Nanobody substitutions against a bacterial HEPN domain-containing protein

An aspartate stood out on the helical face of the target, a bacterial HEPN domain-containing protein, where it placed a negative charge beside a patch of alanines and valines. The starting nanobody reached it with both CDR1 and CDR3. Every structure and binding effect described here was predicted by computer, and none was measured.

Target sequence: MYLEDLCFDAQQAAEKALKALCIERGIEFPYVHDLARLITLLQDEGQPVPDEVTEAGRLTRYAVFTRYPGLDDPVTEEDHNRAVSIAERVVEWVEDRLDAGGGTPDS

Starting nanobody: QVQLVESGGGLVQPRGSLRLSCAASGFIVRFVNMSWYRQAPGKEREMVSTISSVKGKINYSDSVKGRFTISRDNAKNTVYLHMNSLKPEDTAVYYCNAQLFSGSPWGQGTQVTVSS

Predicted structure:
Amino acid sequence: MYLEDLCFDAQQAAEKALKALCIERGIEFPYVHDLARLITLLQDEGQPVPDEVTEAGRLTRYAVFTRYPGLDDPVTEEDHNRAVSIAERVVEWVEDRLDAGGGTPDS
Amino acid sequence: QVQLVESGGGLVQPRGSLRLSCAASGFIVRFVNMSWYRQAPGKEREMVSTISSVKGKINYSDSVKGRFTISRDNAKNTVYLHMNSLKPEDTAVYYCNAQLFSGSPWGQGTQVTVSS
Repeated sequence: MYLEDLCFDAQQAAEKALKALCIERGIEFPYVHDLARLITLLQDEGQPVPDEVTEAGRLTRYAVFTRYPGLDDPVTEEDHNRAVSIAERVVEWVEDRLDAGGGTPDS
Repeated sequence: QVQLVESGGGLVQPRGSLRLSCAASGFIVRFVNMSWYRQAPGKEREMVSTISSVKGKINYSDSVKGRFTISRDNAKNTVYLHMNSLKPEDTAVYYCNAQLFSGSPWGQGTQVTVSS
């Protein structure tokens, strides 16, 4: 199991979360993997975004990895730990926003 | 070092209850789709329940709907299957599965036996 693949899973979780918030708020978004752009759309619509969530832009490279293998240096364990940490913060933040905005609780 | 470890199986009487646990290591259960499957002797492995990444959308097979509950504890990186109203036909080895980008690993399974 390559760390790159685990980082892809983390990126996908963060992307899914940010898109879910955009959908909840009626925000149209382009068909992209660029997490910084999704965050900008949320900010433009008046949603304050914590600094630790804006770090999600760092995850976008992991979606590019799976399309263009060999373009970057190997992912380290430290890279993986950071990616997981960022993705967890994004997912937790989105879930809080969805609950506060009347989202459906998950069991 | 991706690993799934099922536990909580055992011998139980009809209409009894059990809680199965799937402890995951090497990946985050919240980030991926997680599933319970079961396999009775001489039968094909069949889906029991799934819980999706992030939002946690849940599905059950018709045979367990209303009796089994899947849940996810993100702090413990663990998925559960709470089984109620157990029947002899629920006797099987229960397996946990994760849908990672690189593959779909399985645990070793935990035996559930419902006495007849």

Residues were numbered sequentially along each chain, without an antibody numbering scheme. Each step altered the nanobody and was compared with the baseline, the best design up to that point.

In step 1, K57→R made no real difference in the prediction, and the baseline was kept. Neither lysine nor arginine at this CDR2 position held a steady contact with the target, and the exchange preserved the positive charge.

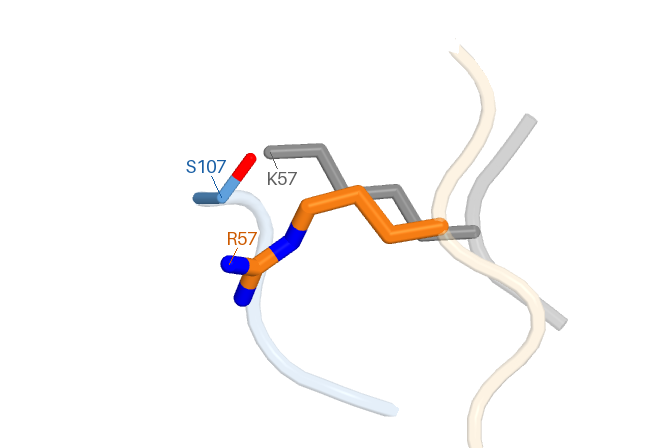
K57→R near target S107, with the old side chain gray, the new one orange and target residues blue. These views use one predicted model apiece and draw its polar contacts as dashes; the discussion ignores those that don't recur across predictions.

Step 2, S53→N + S102→D, came out far behind and was dropped. In CDR2, S53 had hydrogen-bonded to target K16 through backbone and side chain, while S102 in CDR3 had rested on target M1 and D5. The variant could not be placed reliably. Asparagine may have crowded K16, or the new aspartate may have been repelled by D5, but the two effects were not separated.

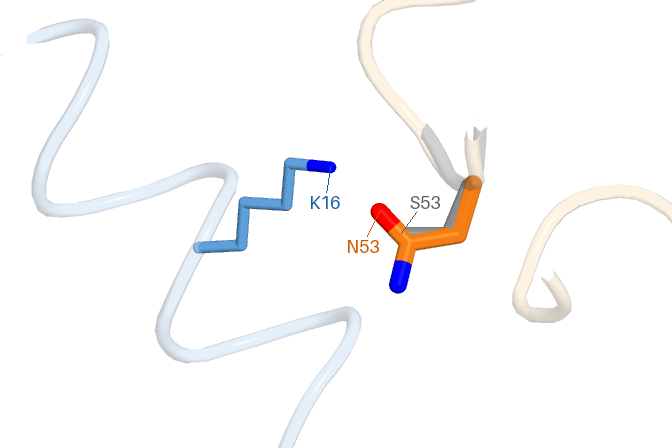
S53→N beside target K16, with the variant laid onto the earlier design's pose.

S53→Q, in step 3, brought a large predicted loss and was discarded. Serine's hydrogen bonds to target K16 gave way to an uncertain binding mode. Glutamine can also form hydrogen bonds, so its greater length was the likelier problem.

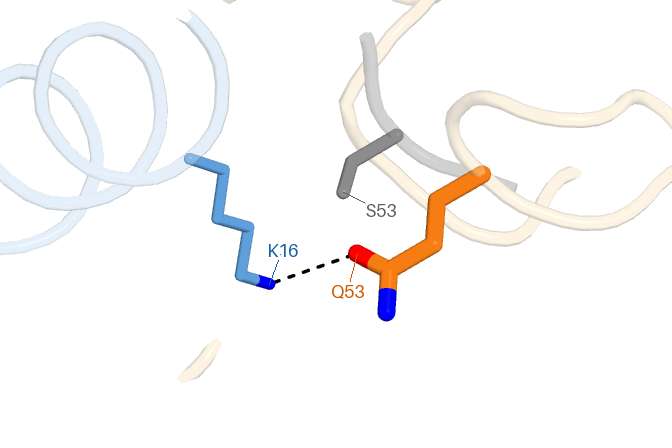
S53→Q beside target K16.

With I58→T in step 4, the ranking stayed about level and the baseline stood. This CDR2 position had no lasting target contact with either residue. Elsewhere, nanobody L100 lost its contact with target M1, apparently at little cost.

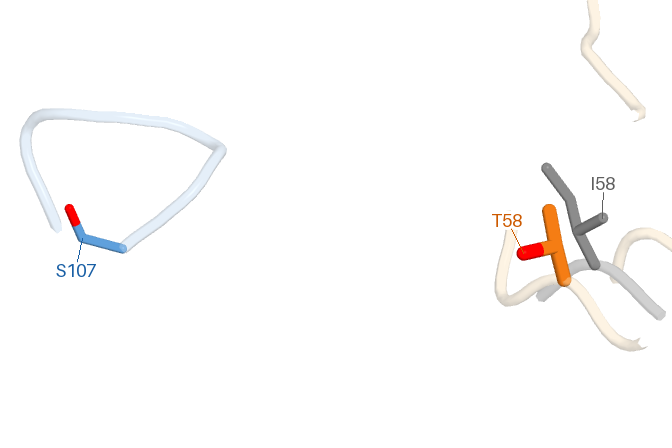
I58→T near target S107.

Step 5, F101→S, came out ahead in the prediction and became the baseline. The CDR3 phenylalanine had lain against target D5, F8 and T66, with a backbone hydrogen bond to D9. Serine kept that bond and the F8 contact, gave up T66, and added hydrogen bonds to the D9 side chain and the D5 backbone. A small hydroxyl group probably suited these polar partners better than an aromatic ring.

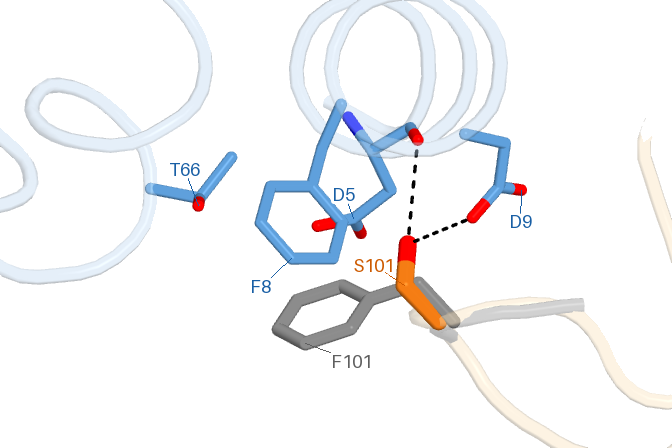
F101→S with target D5, F8, D9 and T66.

In step 6, S101→G + S102→T ranked far worse and was set aside. The serines had anchored CDR3 at target D5, F8 and D9, and no dependable pose emerged without them. Glycine removed a hydroxyl and may have loosened the loop, while threonine added a branch near D5. Either could have been responsible.

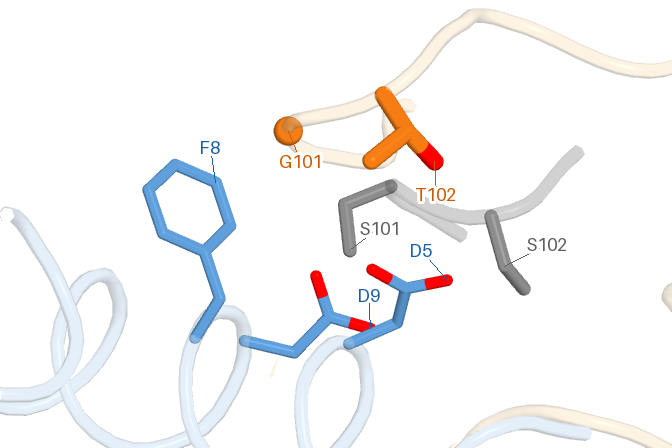
S101→G + S102→T with target D5, F8 and D9.

S52→N + K57→R gave a predicted gain in step 7, and both were carried forward. S52 had only grazed target K16, neither new CDR2 residue made a steady target contact, and nanobody S53 lost its hydrogen bonds to K16. The contacts therefore did not explain the gain. K57→R alone had been neutral on an earlier baseline, which hinted at N52 or the combination, but S52→N was never tested alone.

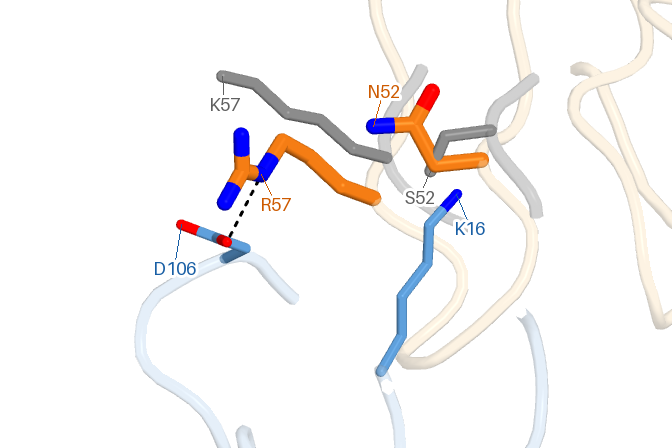
S52→N + K57→R with target K16 and D106.

Step 8, F31→L, produced a large predicted loss and was rejected. The CDR1 phenylalanine had covered target A10, A13, V84, A87 and E88. Leucine picked up V91 but lost A10 and V84, and neighboring nanobody V32 came away from target D9. The smaller side chain seemed to fill this shallow, mostly nonpolar patch less well.

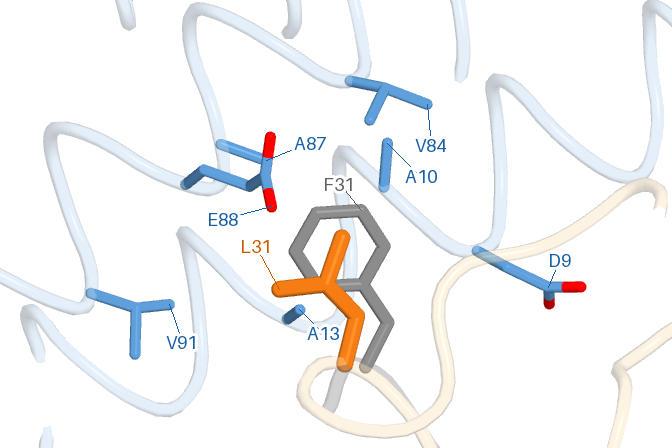
F31→L with target D9, A10, A13, V84, A87, E88 and V91.

K55→R ranked about the same in step 9 and was not adopted. The CDR2 lysine had leaned on target L98, and arginine reached A20 as well, while nanobody S53 regained its hydrogen bonds to target K16. These additions brought no predicted advantage, suggesting that either long, basic residue could serve here.

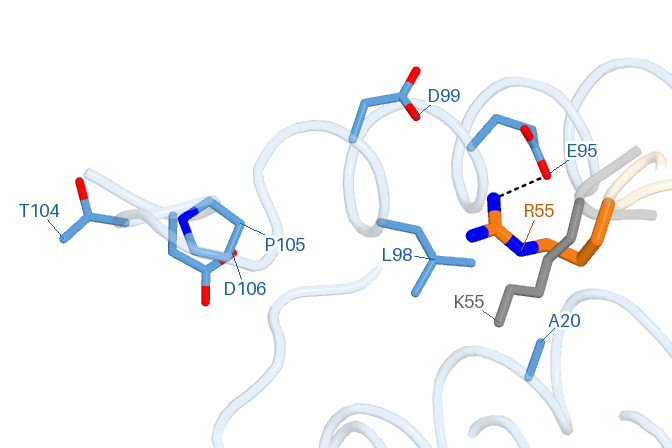
K55→R with nearby target residues including A20, E95, L98 and D99.

In step 10, F31→Q fell far behind in the prediction and was not kept. Phenylalanine had spanned the target patch around A10, A13, V84 and A87, whereas the glutamine variant had no trustworthy pose. Burying a polar amide against these small hydrocarbon side chains was probably unfavorable.

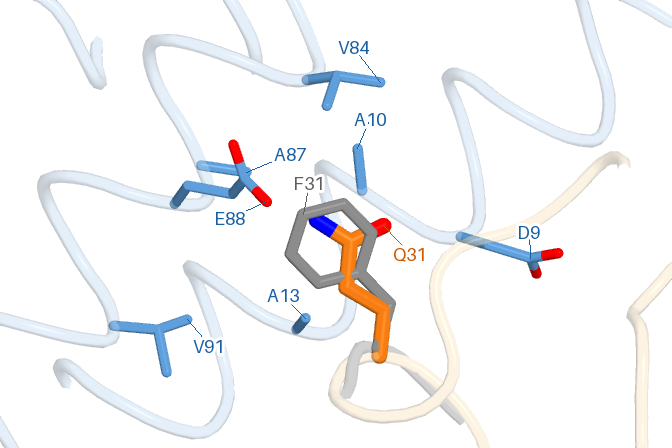
F31→Q with target residues including A10, A13, V84 and A87, the variant laid onto the earlier design's pose.

Step 11, V54→L, ranked far worse, leaving the baseline in place. The CDR2 valine had sat against target A13, K16 and A17, and leucine kept these contacts and added V91. The contacts alone did not account for the loss, although the longer side chain may have fitted awkwardly in a space suited to valine.

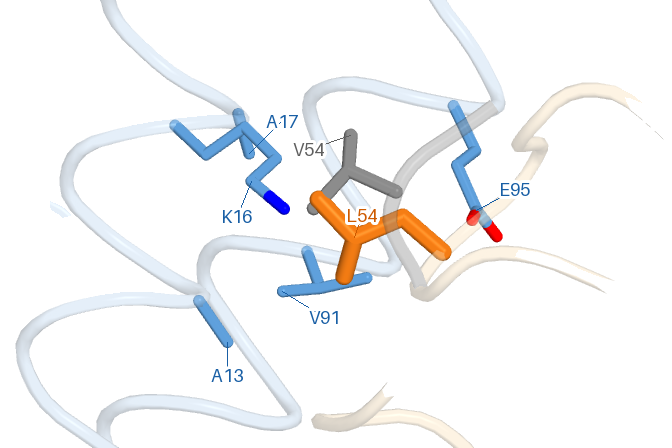
V54→L with target A13, K16, A17, V91 and E95.

R57→G came out behind in step 12, so arginine stayed. Neither residue touched the target consistently, but nanobody V54 lost its contact with target A13. Since lysine and arginine had performed alike here, glycine may have made CDR2 too flexible or removed a useful positive charge near an acidic target.

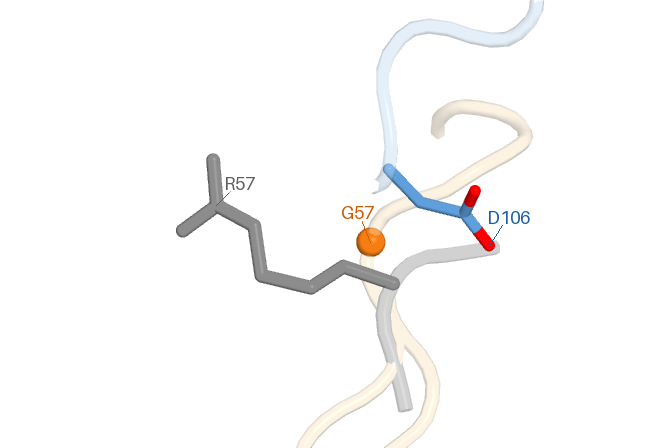
R57→G near target D106.

In step 13, I28→T ranked better and joined the baseline. The CDR1 isoleucine had packed against target V84, whereas threonine only brushed V84 and E88. Lighter contact offered no direct explanation, though a smaller, more polar residue may have suited the edge of the patch beside a glutamate.

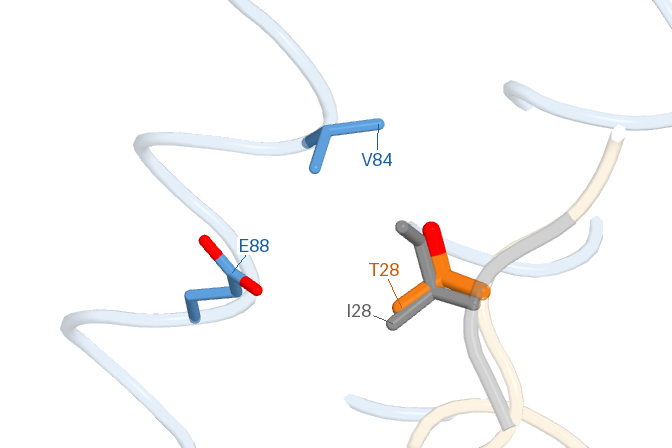
I28→T with target V84 and E88.

Step 14, S53→F + K55→R, showed a large predicted loss and was dropped. S53 had been in faint contact with target K16, and K55 had rested on L98 while forming a salt bridge with D99. The variant's position on the target was uncertain. Because K55→R alone had been tolerated on an earlier baseline, the bulky phenylalanine was the likelier cause, consistent with the other losses when position 53 was enlarged.

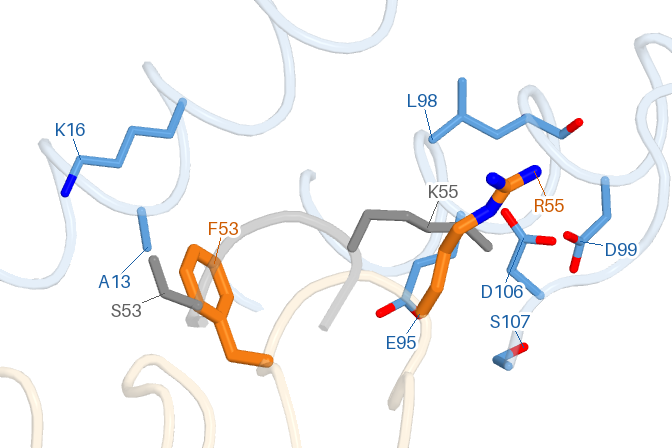
S53→F + K55→R with target residues including A13, K16, L98 and D99.

V32→T + L100→W came out far behind in step 15, and neither was retained. V32 in CDR1 had packed against target D9, which L100 in CDR3 scarcely reached. No convincing pose was found for the variant. Added polarity at 32 or the large ring at 100 could have disturbed the fit around D9, and the pair did not reveal which.

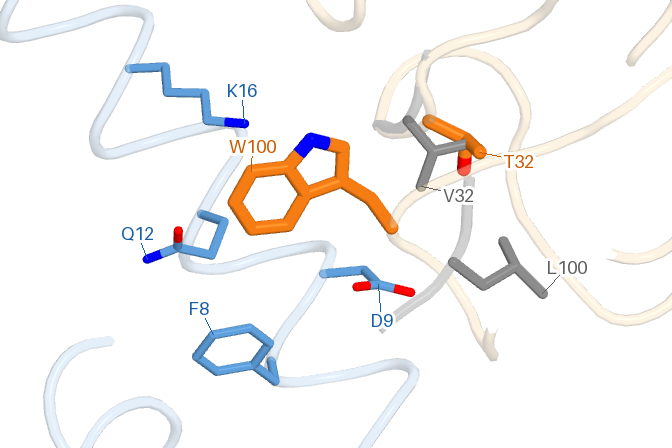
V32→T + L100→W with target F8, D9, Q12 and K16, the variant laid onto the earlier design's pose.

Step 16 applied F31→L to the baseline that included T28, and it ranked worse, so phenylalanine remained. This time leucine touched the same target residues as phenylalanine, namely A10, A13, V84, A87 and E88, and the loss was smaller than in step 8. The broad ring presumably covered that surface more fully.

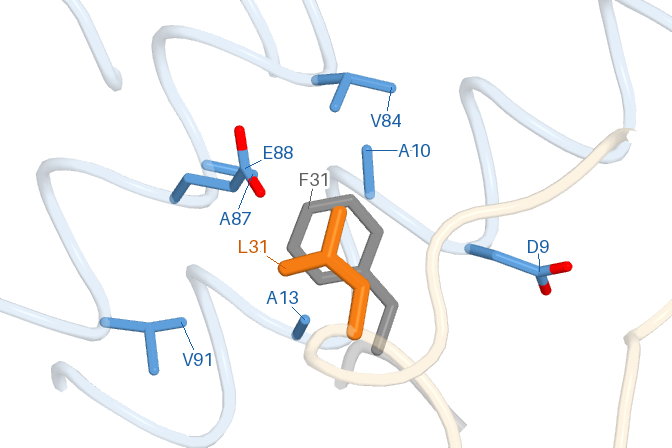
F31→L with target D9, A10, A13, V84, A87, E88 and V91.

The best design overall was the baseline from step 13, carrying I28→T + S52→N + K57→R + F101→S. It ranked far better than the starting nanobody, and its interface was predicted with moderate confidence.

Final nanobody: QVQLVESGGGLVQPRGSLRLSCAASGFTVRFVNMSWYRQAPGKEREMVSTINSVKGRINYSDSVKGRFTISRDNAKNTVYLHMNSLKPEDTAVYYCNAQLSSGSPWGQGTQVTVSS

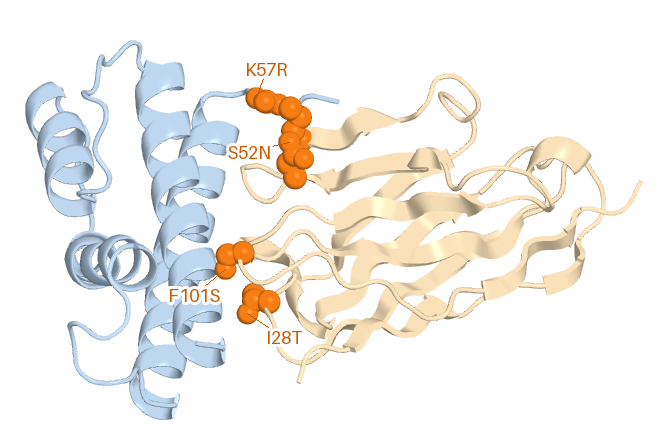
The whole final complex, with the target pale blue, the nanobody pale orange and side chains that differ from the start as orange spheres.

Taken together, the predictions favored an aromatic ring at nanobody position 31 over the target's A10, A13, V84 and A87, and a compact valine at 54 against target K16 and A17. At 101 they favored serine, hydrogen-bonded to target D9 and the D5 backbone, with nanobody V32 and S102 packed alongside. Basic residues complemented the target's acidic edge, with nanobody R30 paired to E92 and E95 and nanobody K55 to D99, although position 30 was never varied. The backbone of nanobody G26 also hydrogen-bonded to target Y2. At the periphery, the predictions favored threonine at 28 and the pairing of N52 with R57. They disfavored leucine or glutamine at 31, leucine at 54, glycine at 57 and every variant that enlarged serine 53, as well as the paired substitutions tried around target D9.